# Editing a nanobody against an Actinomycetes carrier domain-containing protein

Target, a carrier domain-containing protein from an Actinomycetes bacterium: MISDPLELKVVAVVTRELSVPPGSINLLSTSDDVDRWDSLGHLQICMALEAEFGVSPGLEEVGQINSVPAIIEYLRGMGI

Starting nanobody, numbered sequentially along the chain: QVQLVESGGGLVQAGGSLRLSCAASGLTFSDYTMGWFRQAPGKEREFVAAINTKGKTNYADSVKGRFTISRDNSKNTQYLQMNSLKPEDTAVYYCAAARPSGYESPYGIEYWGQGTQVTVSS

Predicted complex (target, then binder):
């Protein structure tokens, strides 16, 4: 399967911000599946999304984009 | 050899329902997060739903309230119940399997099914 560049970038952002080994994050990963994806880790991911993609998730969106698929859907909805 | 085999696709009128199944073999099913993606002609593949090893579910916004993912580990099978179908749900639906995140999960989806066509007519 040829990977979409956005999917690769999101997986990389989450992996880096959570400080987990390569291969720990995939296209089905959620905060429920990853111990390091706690409240602080999630905030760090959201800040990195702002820095990397120029987005500003609001409080409601921060609470909803708690998985790799949700992050990708959010970014695509923003035109990225 | 790992195989994911979808079934249950077909033609249905708008407002109707379908239930997709994905039977897995050659893997320890209970170790995998299972999911569904779909792709309509000329569009990028998009996420539909996932269910992790603990039974927690996650859905794309476009299907929340209409679709329900489930799994039966004793049958090595996951299901997607699709209700209130719309023409925009028309796509090939793919079963996907990936190991839960932790410290040794692969990037991307580890296994894909062949896909099953769902066509919703107006």
């Amino acid at each position: 399967m040829i990977s979409d560049p956005l999917e690769l970038k999101v997986v990389a952002v989450v992996t880096r911000e959570l400080s987990v080994p390569p291969g720990s994050i995939n296209l089905l990963s959620t905060s429920d599946d990853v111990d390091r994806w706690d409240s602080l880790g999630h905030l760090q991911i959201c800040m990195a999304l702002e820095a990397e993609f120029g987005v500003s998730p609001g409080l409601e969106e921060v609470g909803q984009i708690n998985s790799v698929p949700a992050i990708i859907e959010y970014l695509r909805g923003m035109g990225i | 050899q790992v195989q994911l085999v979808e079934s249950g696709g077909g033609l249905v009128q708008a407002g109707g329902s379908l239930r997709l199944s994905c039977a897995a073999s050659g893997l320890t099913f209970s170790d995998y997060t299972m999911g569904w993606f779909r792709q309509a002609p000329g569009k990028e593949r998009e996420f539909v739903a996932a269910i992790n090893t603990k039974g927690k579910t996650n859905y794309a916004d476009s299907v929340k309230g209409r679709f329900t993912i489930s799994r039966d580990n004793s049958k090595n099978t996951q299901y997607l119940q699709m209700n209130s179908l719309k023409p925009e749900d028309t796509a090939v639906y793919y079963c996907a399997a990936a190991r839960p995140s932790g410290y040794e999960s692969p990037y991307g989806i580890e296994y894909w099914g062949q896909g099953t066509q769902v066509t919703v007519s107006s």

All structures and binding effects here came from computation rather than measurement.

## Y107->W and I109->F

In the binder's CDR3 loop, Y107 rested against target V11, and I109 against target L27 and L28. For the mutant with both enlarged, predicted binding deteriorated sharply. No reliable pose emerged, so crowding was only a possible cause.

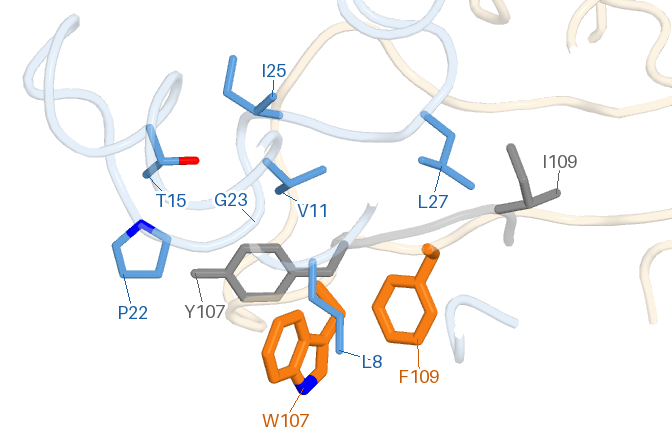
Y107->W and I109->F near target V11 and L27, with old side chains gray, new ones orange and target residues blue. Each close-up shows one of several predicted models, with close polar atoms joined by dashes; only those that persist from model to model count as bonds in the text.

## K56->H and I109->Y

Binder K56, in CDR2, formed a salt bridge with target D32, while I109 touched target L27 and L28. This pair of edits tended to worsen modelled binding greatly, leaving the pose uncertain. Mostly neutral histidine may have weakened the charge pairing, or an aromatic at 109 may have fitted poorly.

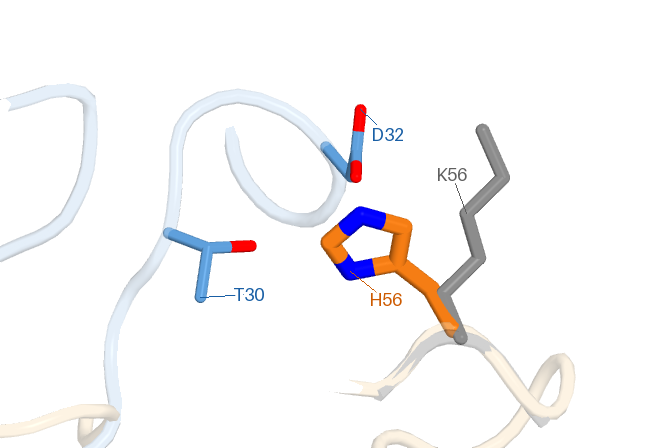
K56->H overlaid on the earlier pose, beside target T30 and D32.

## S105->L, P106->M and Y107->F

In CDR3, S105 had no lasting partner, P106 grazed target G23 and I25, and Y107 met target V11. The edits appeared to impair predicted binding severely. The mutant could not be placed reliably; losing proline's rigidity perhaps unsettled the loop.

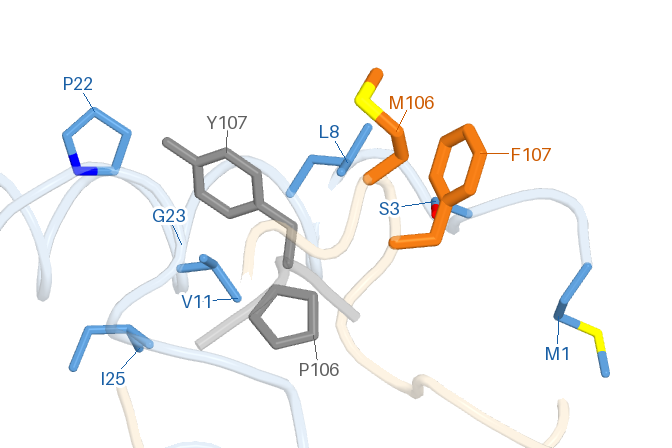
Y107->F and P106->M overlaid on the earlier pose, near target V11, G23 and I25.

## R99->N and G102->Y

The backbone of CDR3 residue R99 hydrogen-bonded to target N26, and G102 made no steady contact. This mutant was a comparable predicted hit to the incumbent and was not kept. N99 only brushed target N26, and Y102 skimmed target P22 and G23, apparently burying too little surface to help.

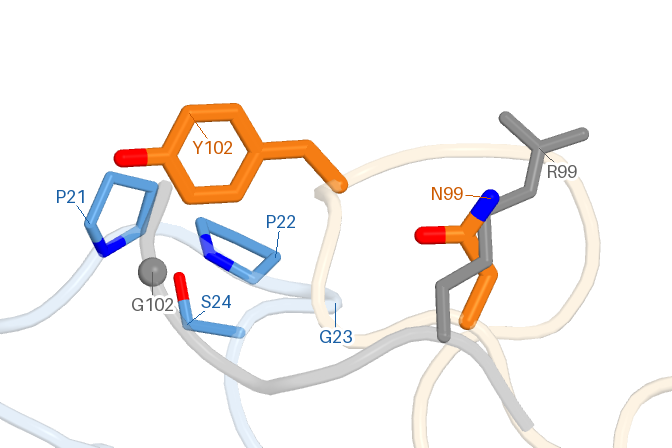
G102->Y and R99->N near target P22 and G23, with the old binder overlaid on the new pose.

## K54->R and S105->Y

Neither K54 in CDR2 nor S105 in CDR3 touched the target consistently. For this mutant, predicted binding improved, and it became the incumbent.

R54 formed a salt bridge with target D33 and a hydrogen bond to the backbone of target D32, while Y105 remained unengaged. Binder N52 lost its packing against target D33, and binder N58 its hydrogen bond to target S67. Arginine's broad, positive head suits an acidic loop and plausibly explained the gain, although neither edit was tested alone.

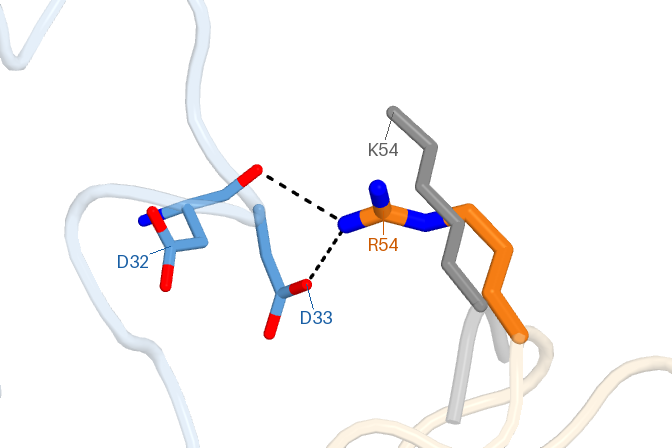
K54->R beside target D32 and D33.

## A98->D, E104->I and G108->Y

In CDR3, A98 sat against target N26, E104 grazed target P22 and G23, and G108 brushed target I25 and N26. Together the edits tended to worsen computed binding greatly, with no dependable pose. Burying a charge at 98 or replacing the flexible glycine could have been responsible.

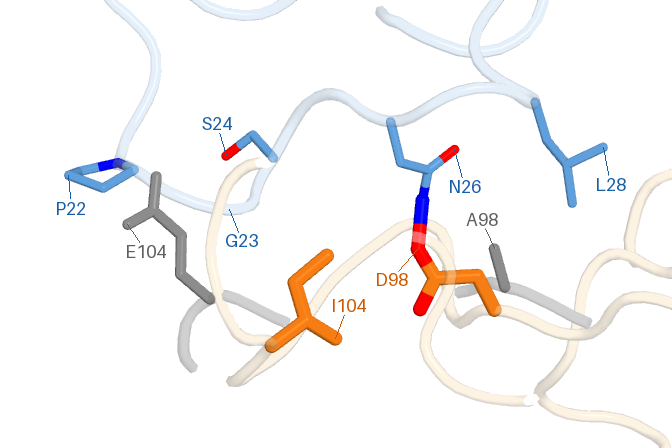
A98->D and E104->I near target P22, G23 and N26.

## T33->Y and A98->T

T33 in CDR1 touched target L28, and binder A98 touched target N26. The edits appeared to impair predicted binding severely.

Y33 retained target L28 and added packing and a hydrogen bond with target D33, T98 retained target N26, and binder A50 reached target L28. However, framework D61 lost its contacts with target E73. The larger side chains may have gained locally while disturbing the fit elsewhere.

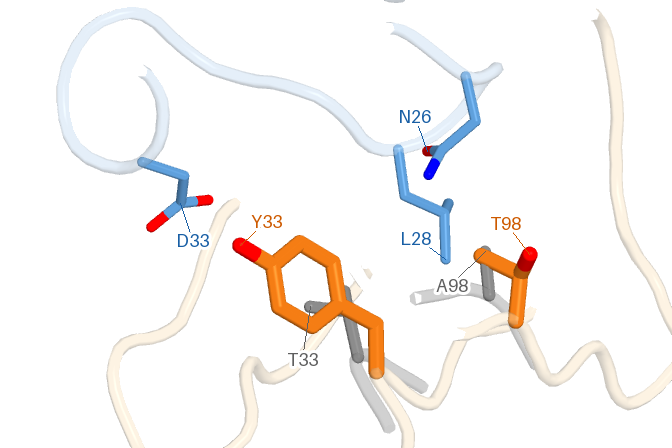
T33->Y and A98->T beside target N26, L28 and D33.

## E104->Y and I109->W

Binder E104 lightly touched target P22 and G23, while I109 lay against target L27 and L28. This mutant was a far weaker predicted hit than the incumbent and had no trustworthy pose. Phenylalanine, tyrosine and tryptophan at 109 had now all accompanied large losses, suggesting too little room for a ring.

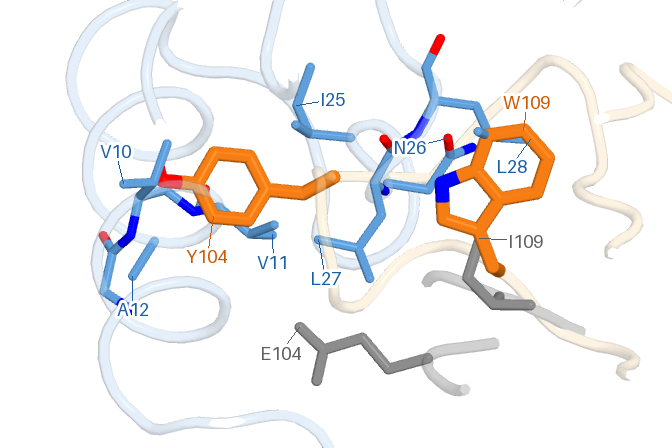
E104->Y and I109->W overlaid on the earlier pose, near target V11, L27 and L28.

## T33->K and N58->M

Binder T33 contacted target L28, and N58 in CDR2 only grazed target T30, S67 and P69. For this mutant, modelled binding deteriorated.

K33 kept touching target L28, hydrogen-bonded to its backbone and paired with target D33; M58 settled against target T30 and P69. Yet binder R54 lost its bond to the target D32 backbone, and binder A98 left target N26. Lysine perhaps competed with R54 for the same acidic patch.

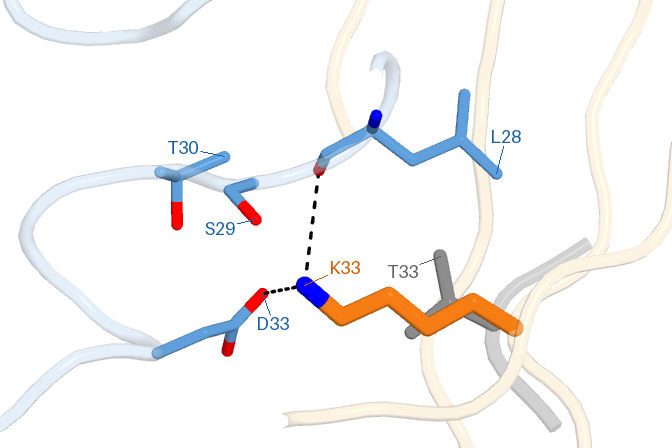
T33->K beside target L28 and D33.

## Y107->I and I109->Q

In the incumbent, Y107 lay against target S3, L8 and L27, and I109 against target L27 and L28. These edits tended to leave predicted binding alone and were not adopted.

I107 had no stable partner, and Q109 met target G23. Other contacts may have compensated: binder A98 reached target L28, while binder S101 and E110 hydrogen-bonded to target S29 and the target L27 backbone, respectively.

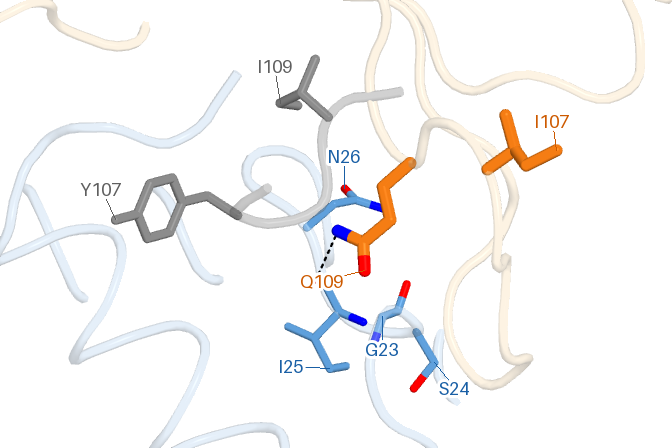
Y107->I and I109->Q near target G23 to N26, with the old binder overlaid on the new pose.

## Y107->Q and I109->N

The same binder residues, which together covered target S3, L8, L27 and L28, both became amides. This appeared to have little effect on computed binding, and the incumbent stayed.

The pose shifted, with Q107 unengaged and N109 hydrogen-bonded to the target G23 backbone. Binder R45, A98 and S101 gained contacts, while D61 lost packing against target E73. Neither original side chain seemed essential.

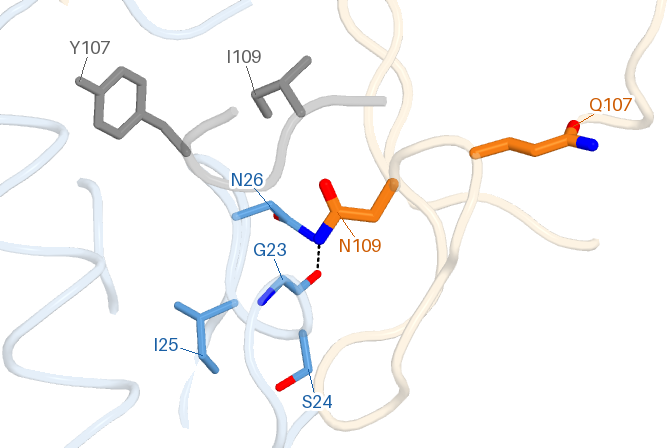
Y107->Q and I109->N near target G23 to N26, with the old binder overlaid on the new pose.

## R54->S, Y107->N and G108->K

Binder R54 held target D32 and D33, Y107 touched target S3, L8 and L27, and G108 skimmed target I25 and N26. The mutant was a much weaker predicted hit than the incumbent. S54 lost hold of the target, and N107 and K108 made only glancing contacts. Since 107 had tolerated an amide, losing the arginine or glycine was the likelier cause.

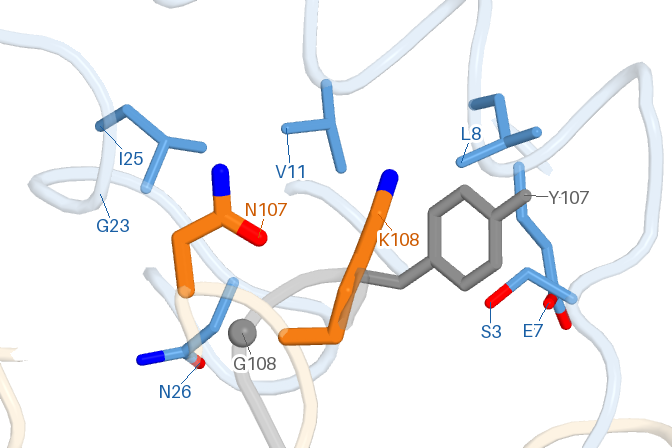
Y107->N and G108->K near target G23, I25 and N26, with the old binder overlaid on the new pose.

## A96->W, Y107->Q and G108->W

In CDR3, A96 grazed target L28, Y107 met target S3, L8 and L27, and G108 brushed target I25 and N26. For this mutant, expected binding deteriorated steeply, and the pose was unresolved. Q107 had been tolerated before, so suspicion fell on the tryptophans replacing tiny residues.

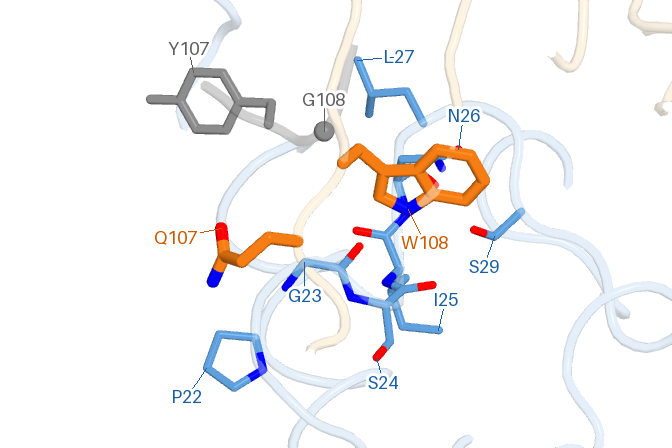
Y107->Q and G108->W overlaid on the earlier pose, near target I25, N26 and L27.

## G35->V, N52->Y and S101->Q

N52 in CDR2 hydrogen-bonded to target D33, while G35 in CDR1 and S101 in CDR3 just reached target L28 and G23, respectively. The combination tended to worsen predicted binding greatly. Without a reliable pose, contacts could not explain the loss, though every edit added bulk.

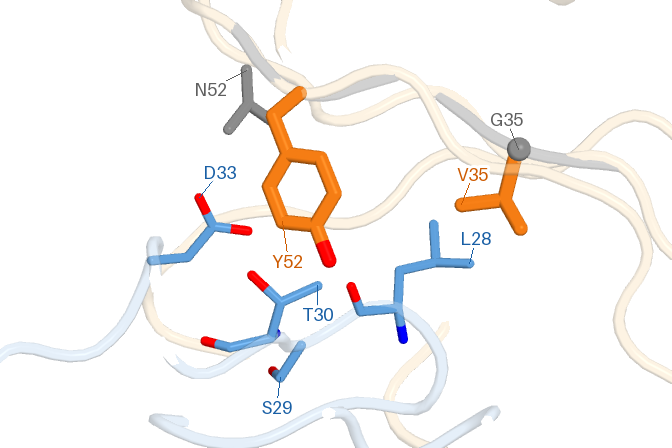
N52->Y and G35->V overlaid on the earlier pose, near target L28 and D33.

## N58->R, E104->Y and E110->L

Binder N58 grazed target T30, S67 and P69, E104 brushed target P22 and G23, and E110 in CDR3 lacked a steady partner. The edits appeared to improve predicted binding, and all were carried into the new incumbent.

In a shifted pose, R58 lay along target T30 and S67, formed a salt bridge with target D32 and hydrogen-bonded to target N66. L110 covered target L27 and L28, while Y104 made no lasting contact. Binder A98 moved from target N26 to L28, and S101 engaged target S24; Y107 and I109 released target L8 and L27, respectively. Charge pairing at 58 and hydrophobic burial at 110 both plausibly helped, but their shares were not separated.

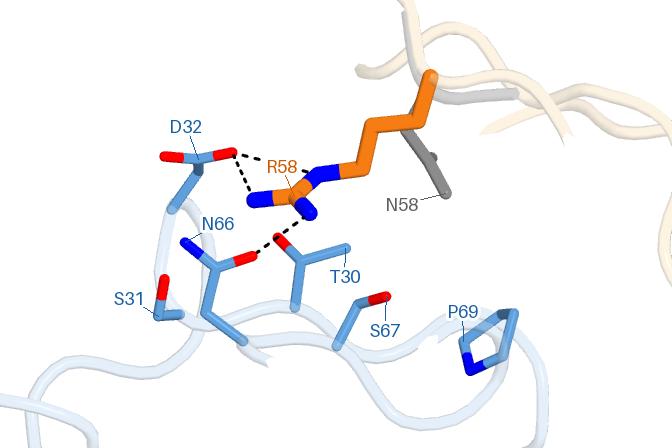
N58->R among target T30, D32, N66 and S67.

## R58->N and I109->D

Binder R58 engaged target T30, D32, N66 and S67, whereas I109 no longer had a steady contact. This mutant was a weaker predicted hit than the incumbent. N58 merely brushed target T30, D109 stayed unengaged, and binder S101 and G108 lost contacts with target S24 and G23. This supported a role for R58, although the new aspartate may also have cost something.

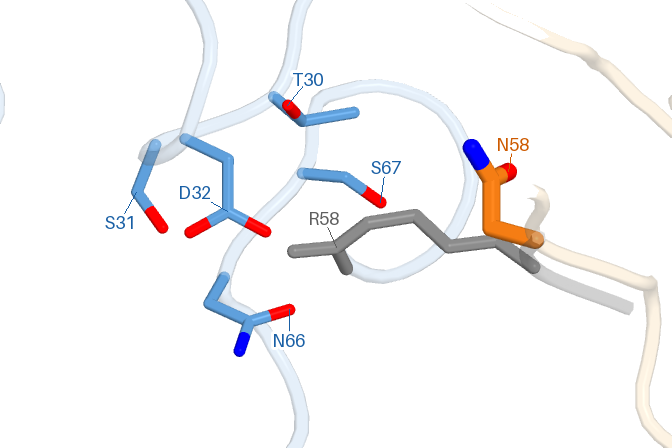
R58->N beside target T30, D32, N66 and S67.

## The resulting design

The best design carried K54->R, N58->R, E104->Y, S105->Y and E110->L, and was predicted to bind far better than the start, with a confidently modelled interface.

Its sequence: QVQLVESGGGLVQAGGSLRLSCAASGLTFSDYTMGWFRQAPGKEREFVAAINTRGKTRYADSVKGRFTISRDNSKNTQYLQMNSLKPEDTAVYYCAAARPSGYYYPYGILYWGQGTQVTVSS

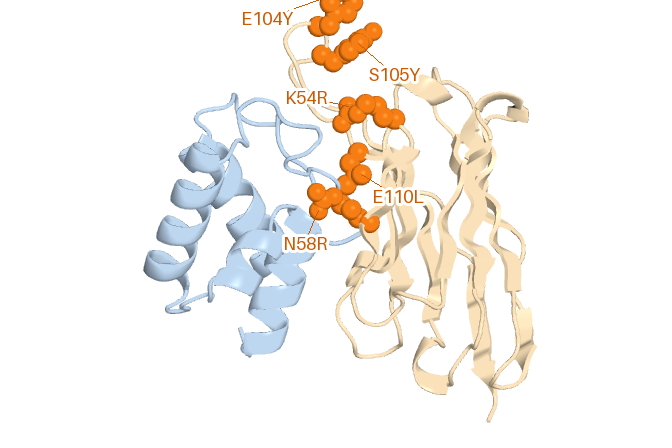
The whole final complex, with the target pale blue, the binder pale orange and side chains that differ from the start as orange spheres.

## What this target wants from a binder

The predictions favored long, positive CDR2 side chains, R54, K56 and R58, around target D32 and D33, supported by a hydrogen bond from binder N52. They also favored hydrophobic cover for target L27 and L28, supplied by binder F37, F47, L110 and W112 alongside compact T33 and A98. Binder S101 and the backbone of P106 and G108 hydrogen-bonded along the target's G23 to N26 loop, while framework R45 and D61 engaged target E7 and E73.

The predictions disfavored aromatics at binder 109, replacements for G108, and larger residues at 33 and 98, although these edits always came with others. Smaller side chains at 107 were tolerated alongside amides at 109. Binder Y104 and Y105 made no steady contacts and may simply have been passengers.